Engineer: The starting design is an antibody Fv against an EF-Tu-like domain-containing protein. How does it sit?

Target: MEEKIGEVTHYFGHIPAGIFKLAGTLKRGDKVHVKGATTDFTQEITSMQVDHKNVEEGKKGDEVGVEIDQKVRDGDEVFLVTQ

Starting Fv: VH: DVQLQESGPSLVKPSQTLSLTCSVTGDSVTDDDYSWIRKFPGNRLEYMGYVDKKGGTNYNPSLKSRISITRDTSKNQYYLDLNSVTTEDTATYYCANLAEGYWGQGTLVTVSA VL: DIVLTQSPATLSVTPGNSVSLSCRASQSINRRLHWYQQKSHESPRLLIKFASKLLSGIPSRFSGSGSGTDFTLSINSVETEDFGMYFCQQSQQLPLTFGGGTKLEIK

Analyst: All structures and binding outcomes here are predicted, not measured. Numbering runs sequentially along each chain. Heavy-chain Asp27 and Asp31 pair with target Lys71 and Arg73, while heavy-chain Asp32, Asp33 and Tyr50 engage target Tyr11, Gly13 and His14. The light chain surrounds target Ile15 and forms salt bridges to target Glu67 and Asp69.

Engineer: Would you expect heavy-chain Val29Ile and Lys53Tyr to destabilise the complex?

Analyst: No, the complex is predicted to be stabilised, and this design becomes the incumbent. Lys53 only grazes the target, whereas tyrosine packs against and hydrogen-bonds to target His10, Tyr11 and Asp74. Heavy-chain Lys54 also gains a salt bridge to that aspartate. Position 29 makes no lasting contact, so tyrosine is the likelier contributor.

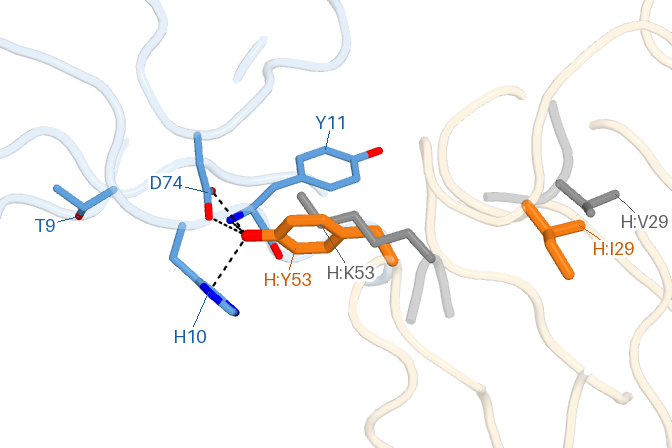
Heavy-chain Lys53Tyr and Val29Ile with target His10, Tyr11 and Asp74; old side chains are gray, new ones orange and target residues blue. Only one of the repeated predictions is pictured each time, with dashes for its possible hydrogen bonds; some don't hold up in repeat predictions, and the text doesn't count them.

Engineer: If we swap in heavy-chain Tyr50Phe and Tyr53Trp, does the binder hold on differently?

Analyst: Yes, its predicted hold weakens. Both rings still pack, but position 50 loses its hydrogen bond to target His14, and position 53 its bonds to target His10, Tyr11 and Asp74. The tyrosine hydroxyls probably supply something bulk cannot.

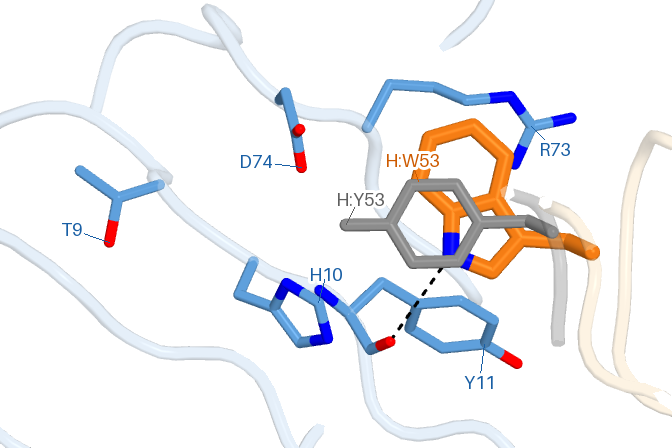
Heavy-chain Tyr53Trp with target His10, Tyr11 and Asp74.

Engineer: Weaker or stronger: heavy-chain Tyr50Lys with light-chain Arg32Tyr?

Analyst: Much weaker, by prediction. Lysine keeps the contacts with target His14, but light-chain Tyr32 retains only the packing on target Ile15, giving up the salt bridge to target Glu67. That lost charge pair is a plausible cause, though neither substitution is isolated.

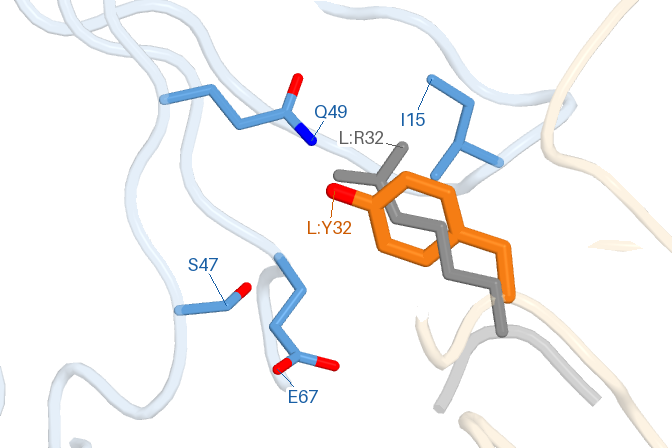
Light-chain Arg32Tyr with target Ile15 and Glu67.

Engineer: Can you tell me whether heavy-chain Tyr53Leu and Glu100Trp damage the interface?

Analyst: No, predicted binding benefits, and this is the new incumbent. Glu100 hardly reaches target Lys71, but tryptophan hydrogen-bonds to target Tyr11 and lies against target Pro16 and Ile68 through Lys71. Its broad ring apparently outweighs the hydrogen bonds surrendered by Leu53.

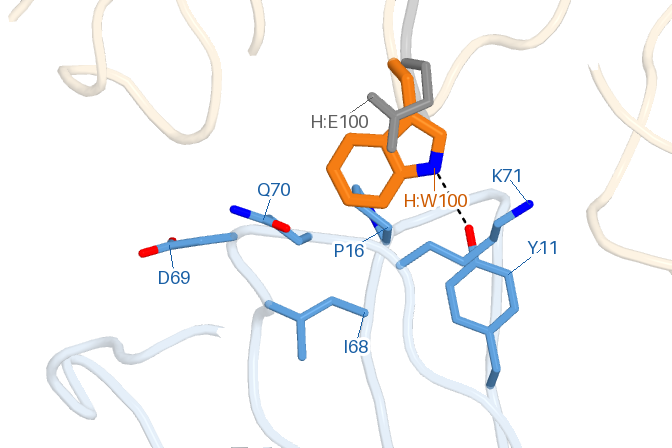
Heavy-chain Glu100Trp with target Tyr11, Pro16 and Ile68 through Lys71.

Engineer: How would you classify heavy-chain Asp31Glu and Tyr50Arg with light-chain Phe50Trp?

Analyst: Strongly affinity-reducing in the predictions. Glu31 keeps the salt bridge and light-chain Trp50 keeps its packing partners. Arginine, however, nearly loses target His14, and light-chain His34 loses its bond to the target Ile15 backbone. Poorer contact with this loop may explain the drop.

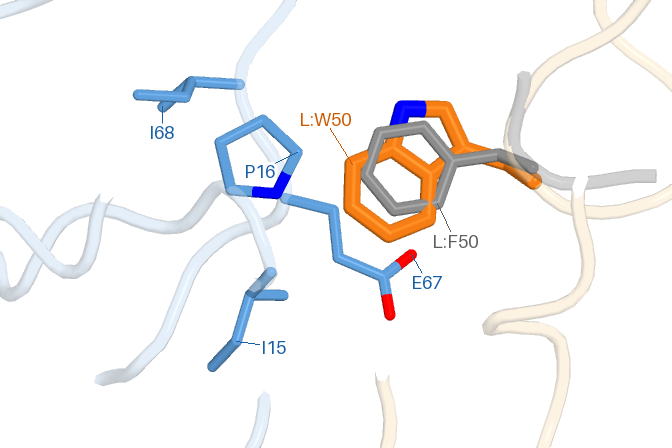
Light-chain Phe50Trp with target Ile15, Pro16 and Glu67.

Engineer: Would heavy-chain Asp31Ser with light-chain Arg31Ile and Lys53Gln disrupt binding?

Analyst: No, predicted binding looks undisturbed, and the incumbent stays. Salt bridges to target Arg73 and Asp69 disappear, but serine hydrogen-bonds to target Lys71, glutamine bonds to target Asp69, and isoleucine packs on target Glu67. Those charge pairs seem replaceable.

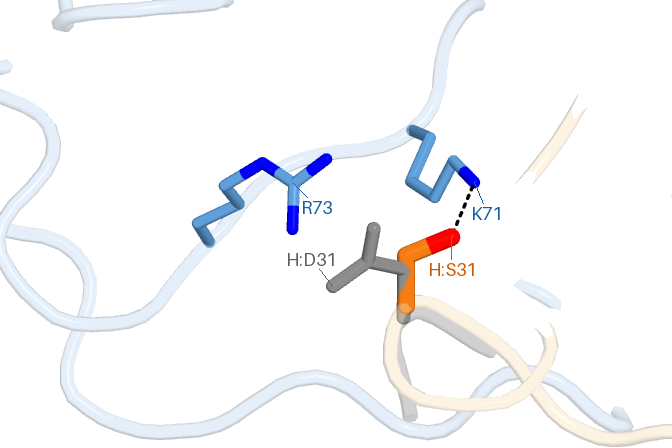
Heavy-chain Asp31Ser with target Lys71 and Arg73.

Engineer: Would you expect heavy-chain Leu53Ser with light-chain Asn30Asp and Ser91Met to destabilise the complex?

Analyst: Yes, the predicted destabilisation is large. Leu53 has little contact to lose. Asp30 bonds to target Asn54 but sits near the like-charged target Glu67. Methionine still packs on target Ile15, yet the hydrogen bonds from light-chain positions 91 and 34 to that backbone vanish, perhaps through crowding.

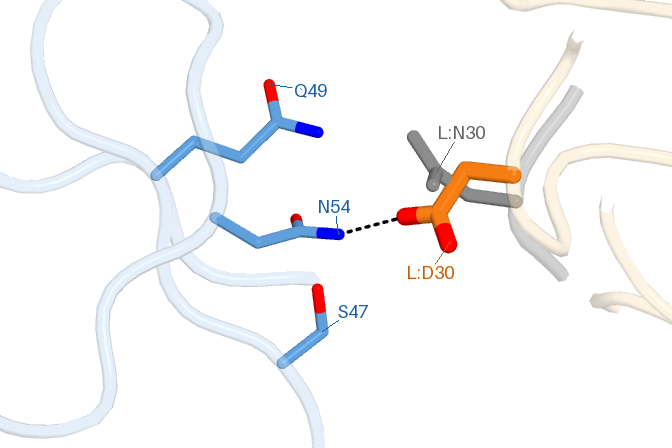
Light-chain Asn30Asp with target Ser47, Gln49 and Asn54.

Engineer: Does the hold change with heavy-chain Asp32Gln plus light-chain Lys53Asn and Leu94Val?

Analyst: Yes, it is predicted to loosen greatly. Target Lys71 loses its salt bridges to heavy-chain positions 32 and 27. The shorter light-chain Asn53 and Val94 scarcely reach target Asp69 and His14. With losses so widespread, no single substitution can take the blame.

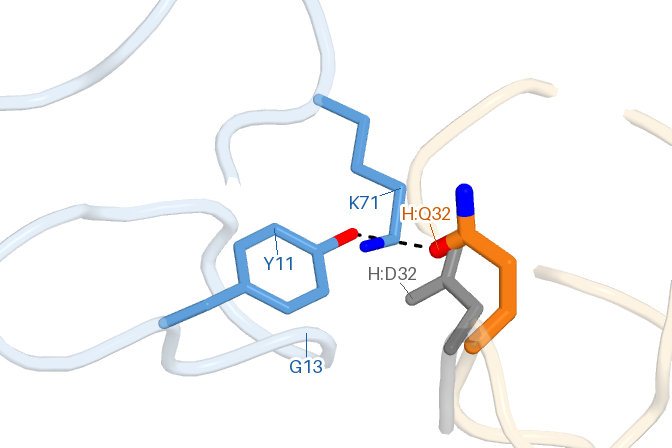
Heavy-chain Asp32Gln with target Tyr11, Gly13 and Lys71.

Engineer: Weaker or stronger: light-chain Asn30Asp and Leu94Glu?

Analyst: Neither, by prediction, so the incumbent stays. Asp30 hydrogen-bonds to target Ser47 and Asn54, possibly offsetting repulsion from target Glu67. Glu94 trades packing on target His14 for a hydrogen bond. This makes Asn30Asp a less likely cause of the earlier drop.

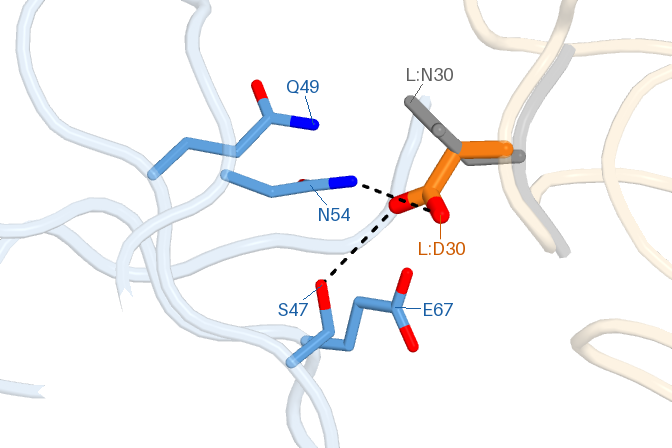
Light-chain Asn30Asp with target Ser47, Asn54 and Glu67.

Engineer: Do heavy-chain Asp27Glu and Asp31Glu with light-chain Arg31Ala damage the interface?

Analyst: No, predicted binding holds level, and nothing is carried forward. The longer acids preserve the salt bridges to target Lys71 and Arg73, and light-chain Arg31 has no stable contact to give up.

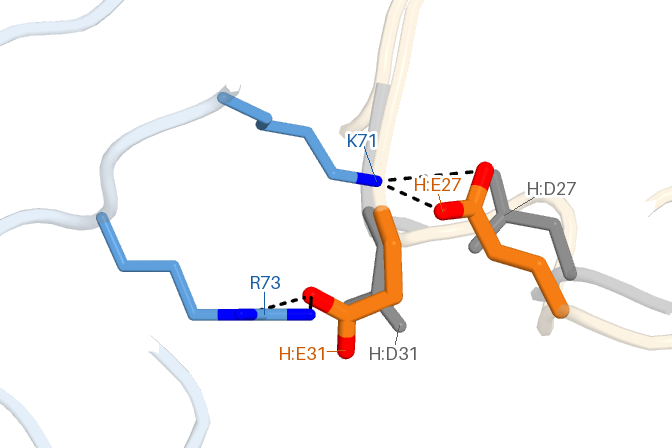
Heavy-chain Asp27Glu and Asp31Glu with target Lys71 and Arg73.

Engineer: How would you classify heavy-chain Ile29Val with light-chain Ser91Leu and Gln92Glu?

Analyst: Strongly affinity-reducing, as modelled. Position 29 stays off the target, and Glu92 merely brushes target Gln49. Leucine, like methionine, packs on target Ile15 without serine's backbone hydrogen bond, suggesting that position 91 needs a small donor.

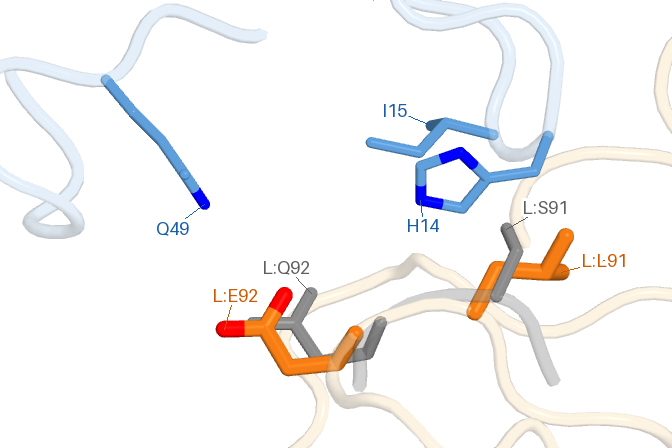
Light-chain Ser91Leu and Gln92Glu with target His14, Ile15 and Gln49.

Engineer: Would heavy-chain Asp31Asn, Asp32Asn and Trp100Val disrupt binding?

Analyst: Yes, predicted binding is severely disrupted. Valine keeps none of tryptophan's contacts. The asparagines still hydrogen-bond, but the salt bridges to target Lys71 and Arg73 go. Since position 31 can be neutral, the other two substitutions look more responsible.

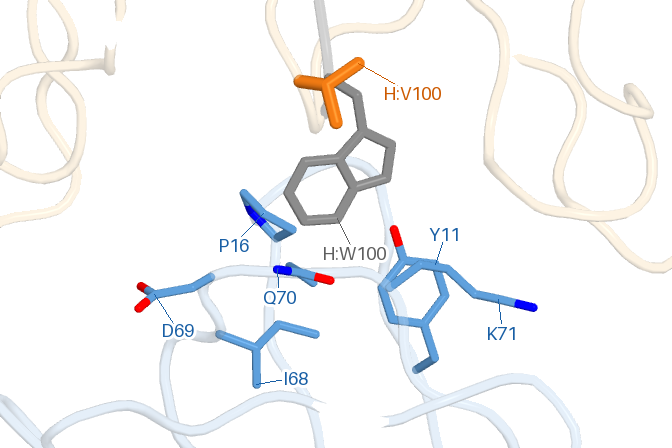
Heavy-chain Trp100Val with target Tyr11, Pro16 and Ile68 through Lys71.

Engineer: Would you expect heavy-chain Asp31Glu and Trp100Phe with light-chain Ser91Asp to destabilise the complex?

Analyst: Yes, predicted stability falls sharply. No reliable bound arrangement emerges, so contacts cannot explain it. On chemistry alone, phenylalanine lacks tryptophan's hydrogen-bond donor, and aspartate would put a charge beside hydrophobic target Ile15.

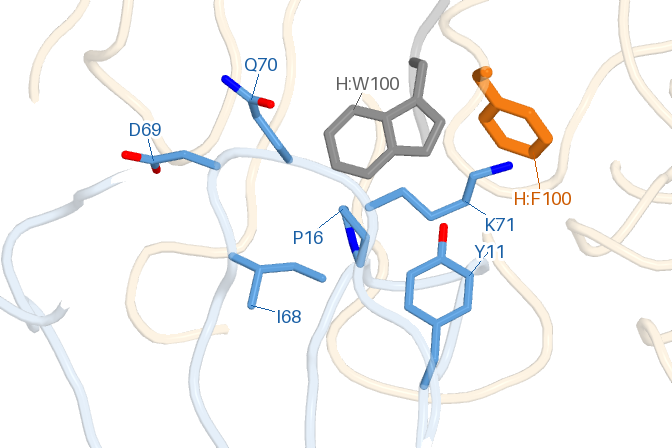
Heavy-chain Trp100Phe, laid onto the incumbent's pose, with target Tyr11, Pro16 and Ile68 through Lys71.

Engineer: If we swap in light-chain Arg32Glu and Phe50Ile, does the binder hold on differently?

Analyst: Yes, it loses much of its predicted hold. Glutamate replaces the salt bridge to target Glu67 with like charges at close range. Both positions lose target Ile15, and isoleucine also loses target Pro16. Repulsion and reduced packing probably both contribute.

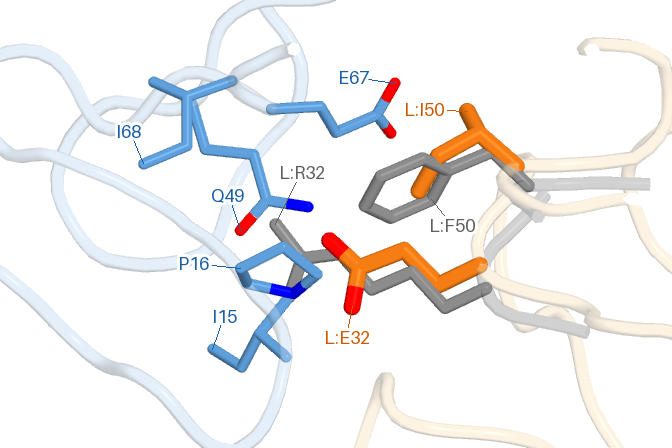
Light-chain Arg32Glu and Phe50Ile with target Ile15, Pro16 and Glu67.

Engineer: Weaker or stronger: heavy-chain Asp31Tyr and Leu53Tyr with light-chain Ser52Asn?

Analyst: Stronger, by prediction, making this the incumbent. Tyr53 restores the bonds and packing with target His10, Tyr11 and Asp74, now alongside heavy-chain Trp100. Tyr31 loses the salt bridge to target Arg73 but still packs against it, and Asn52 makes no lasting contact. Tyr53 is the likeliest contributor, though it is not isolated.

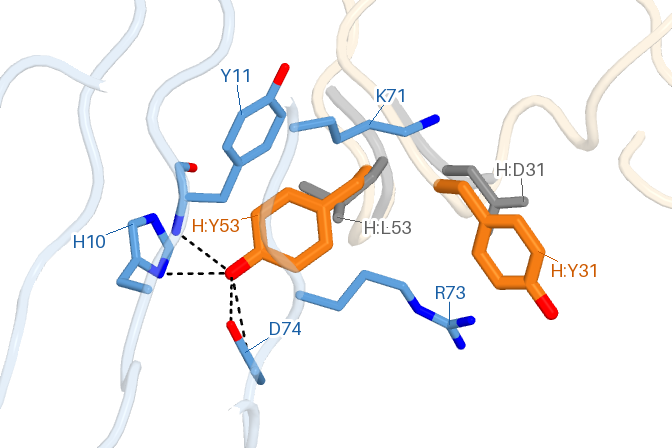
Heavy-chain Asp31Tyr and Leu53Tyr with target His10, Tyr11, Lys71, Arg73 and Asp74.

Engineer: Do heavy-chain Asp33Val and light-chain Leu94Gln damage the interface?

Analyst: Yes, predicted binding suffers. Valine packs on target Gly13 but cannot make aspartate's hydrogen bond to its backbone, and heavy-chain Tyr31 loses its backbone bond to target Lys71. Gln94 bonds to target His14, as the tolerated glutamate does, so suspicion falls on valine.

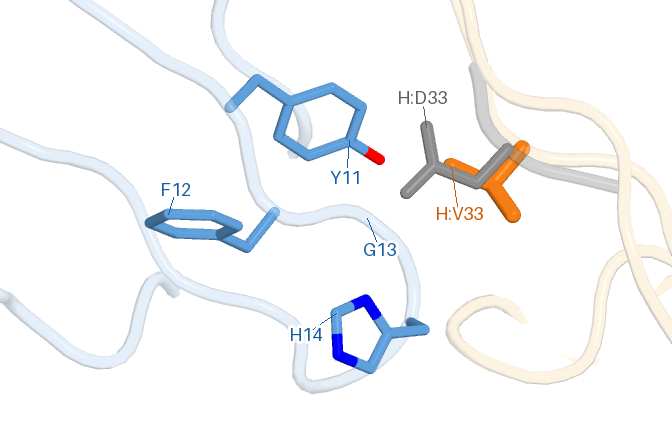
Heavy-chain Asp33Val with target Tyr11, Gly13 and His14.

Engineer: Which design comes out best?

Analyst: The incumbent, carrying heavy-chain Val29Ile, Asp31Tyr, Lys53Tyr and Glu100Trp with light-chain Ser52Asn. It is predicted to bind far better than the start, with a confidently modelled interface.

Final Fv: VH: DVQLQESGPSLVKPSQTLSLTCSVTGDSITYDDYSWIRKFPGNRLEYMGYVDYKGGTNYNPSLKSRISITRDTSKNQYYLDLNSVTTEDTATYYCANLAWGYWGQGTLVTVSA VL: DIVLTQSPATLSVTPGNSVSLSCRASQSINRRLHWYQQKSHESPRLLIKFANKLLSGIPSRFSGSGSGTDFTLSINSVETEDFGMYFCQQSQQLPLTFGGGTKLEIK

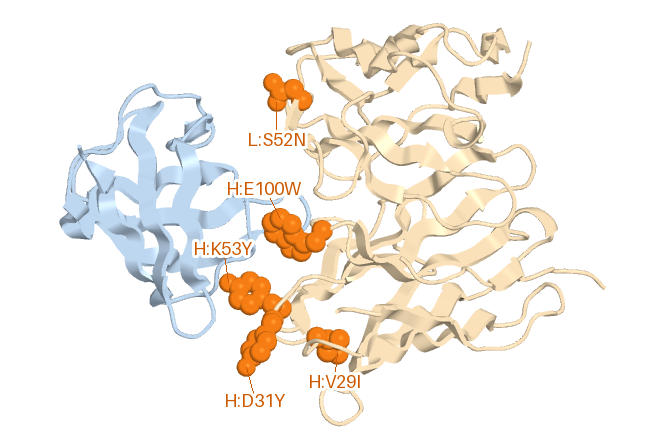
The final complex, with target pale blue, binder pale orange and side chains that differ from the start as orange spheres.

Engineer: What does this target want from a binder?

Analyst: The predictions favor aromatic side chains that also hydrogen-bond. These are heavy-chain Trp100 between target Tyr11, Pro16 and the Ile68 to Lys71 loop, heavy-chain Tyr53 at target His10, Tyr11 and Asp74, and heavy-chain Tyr50 at target His14. They favor acids at heavy-chain 32 and 33, facing target Lys71 and the Gly13 backbone. Around target Ile15, they favor light-chain Ser91 and His34 bonding to the backbone, Phe50 packing, and Arg32 pairing with target Glu67.

Heavy-chain 31 and light-chain 30, 31 and 94 appear more forgiving. Although every substitution comes in combination, the predictions argue against shrinking heavy-chain Trp100, replacing heavy-chain Tyr50, neutralising heavy-chain 32 or 33, putting bulk or charge at light-chain 91, and placing an acid at light-chain 32.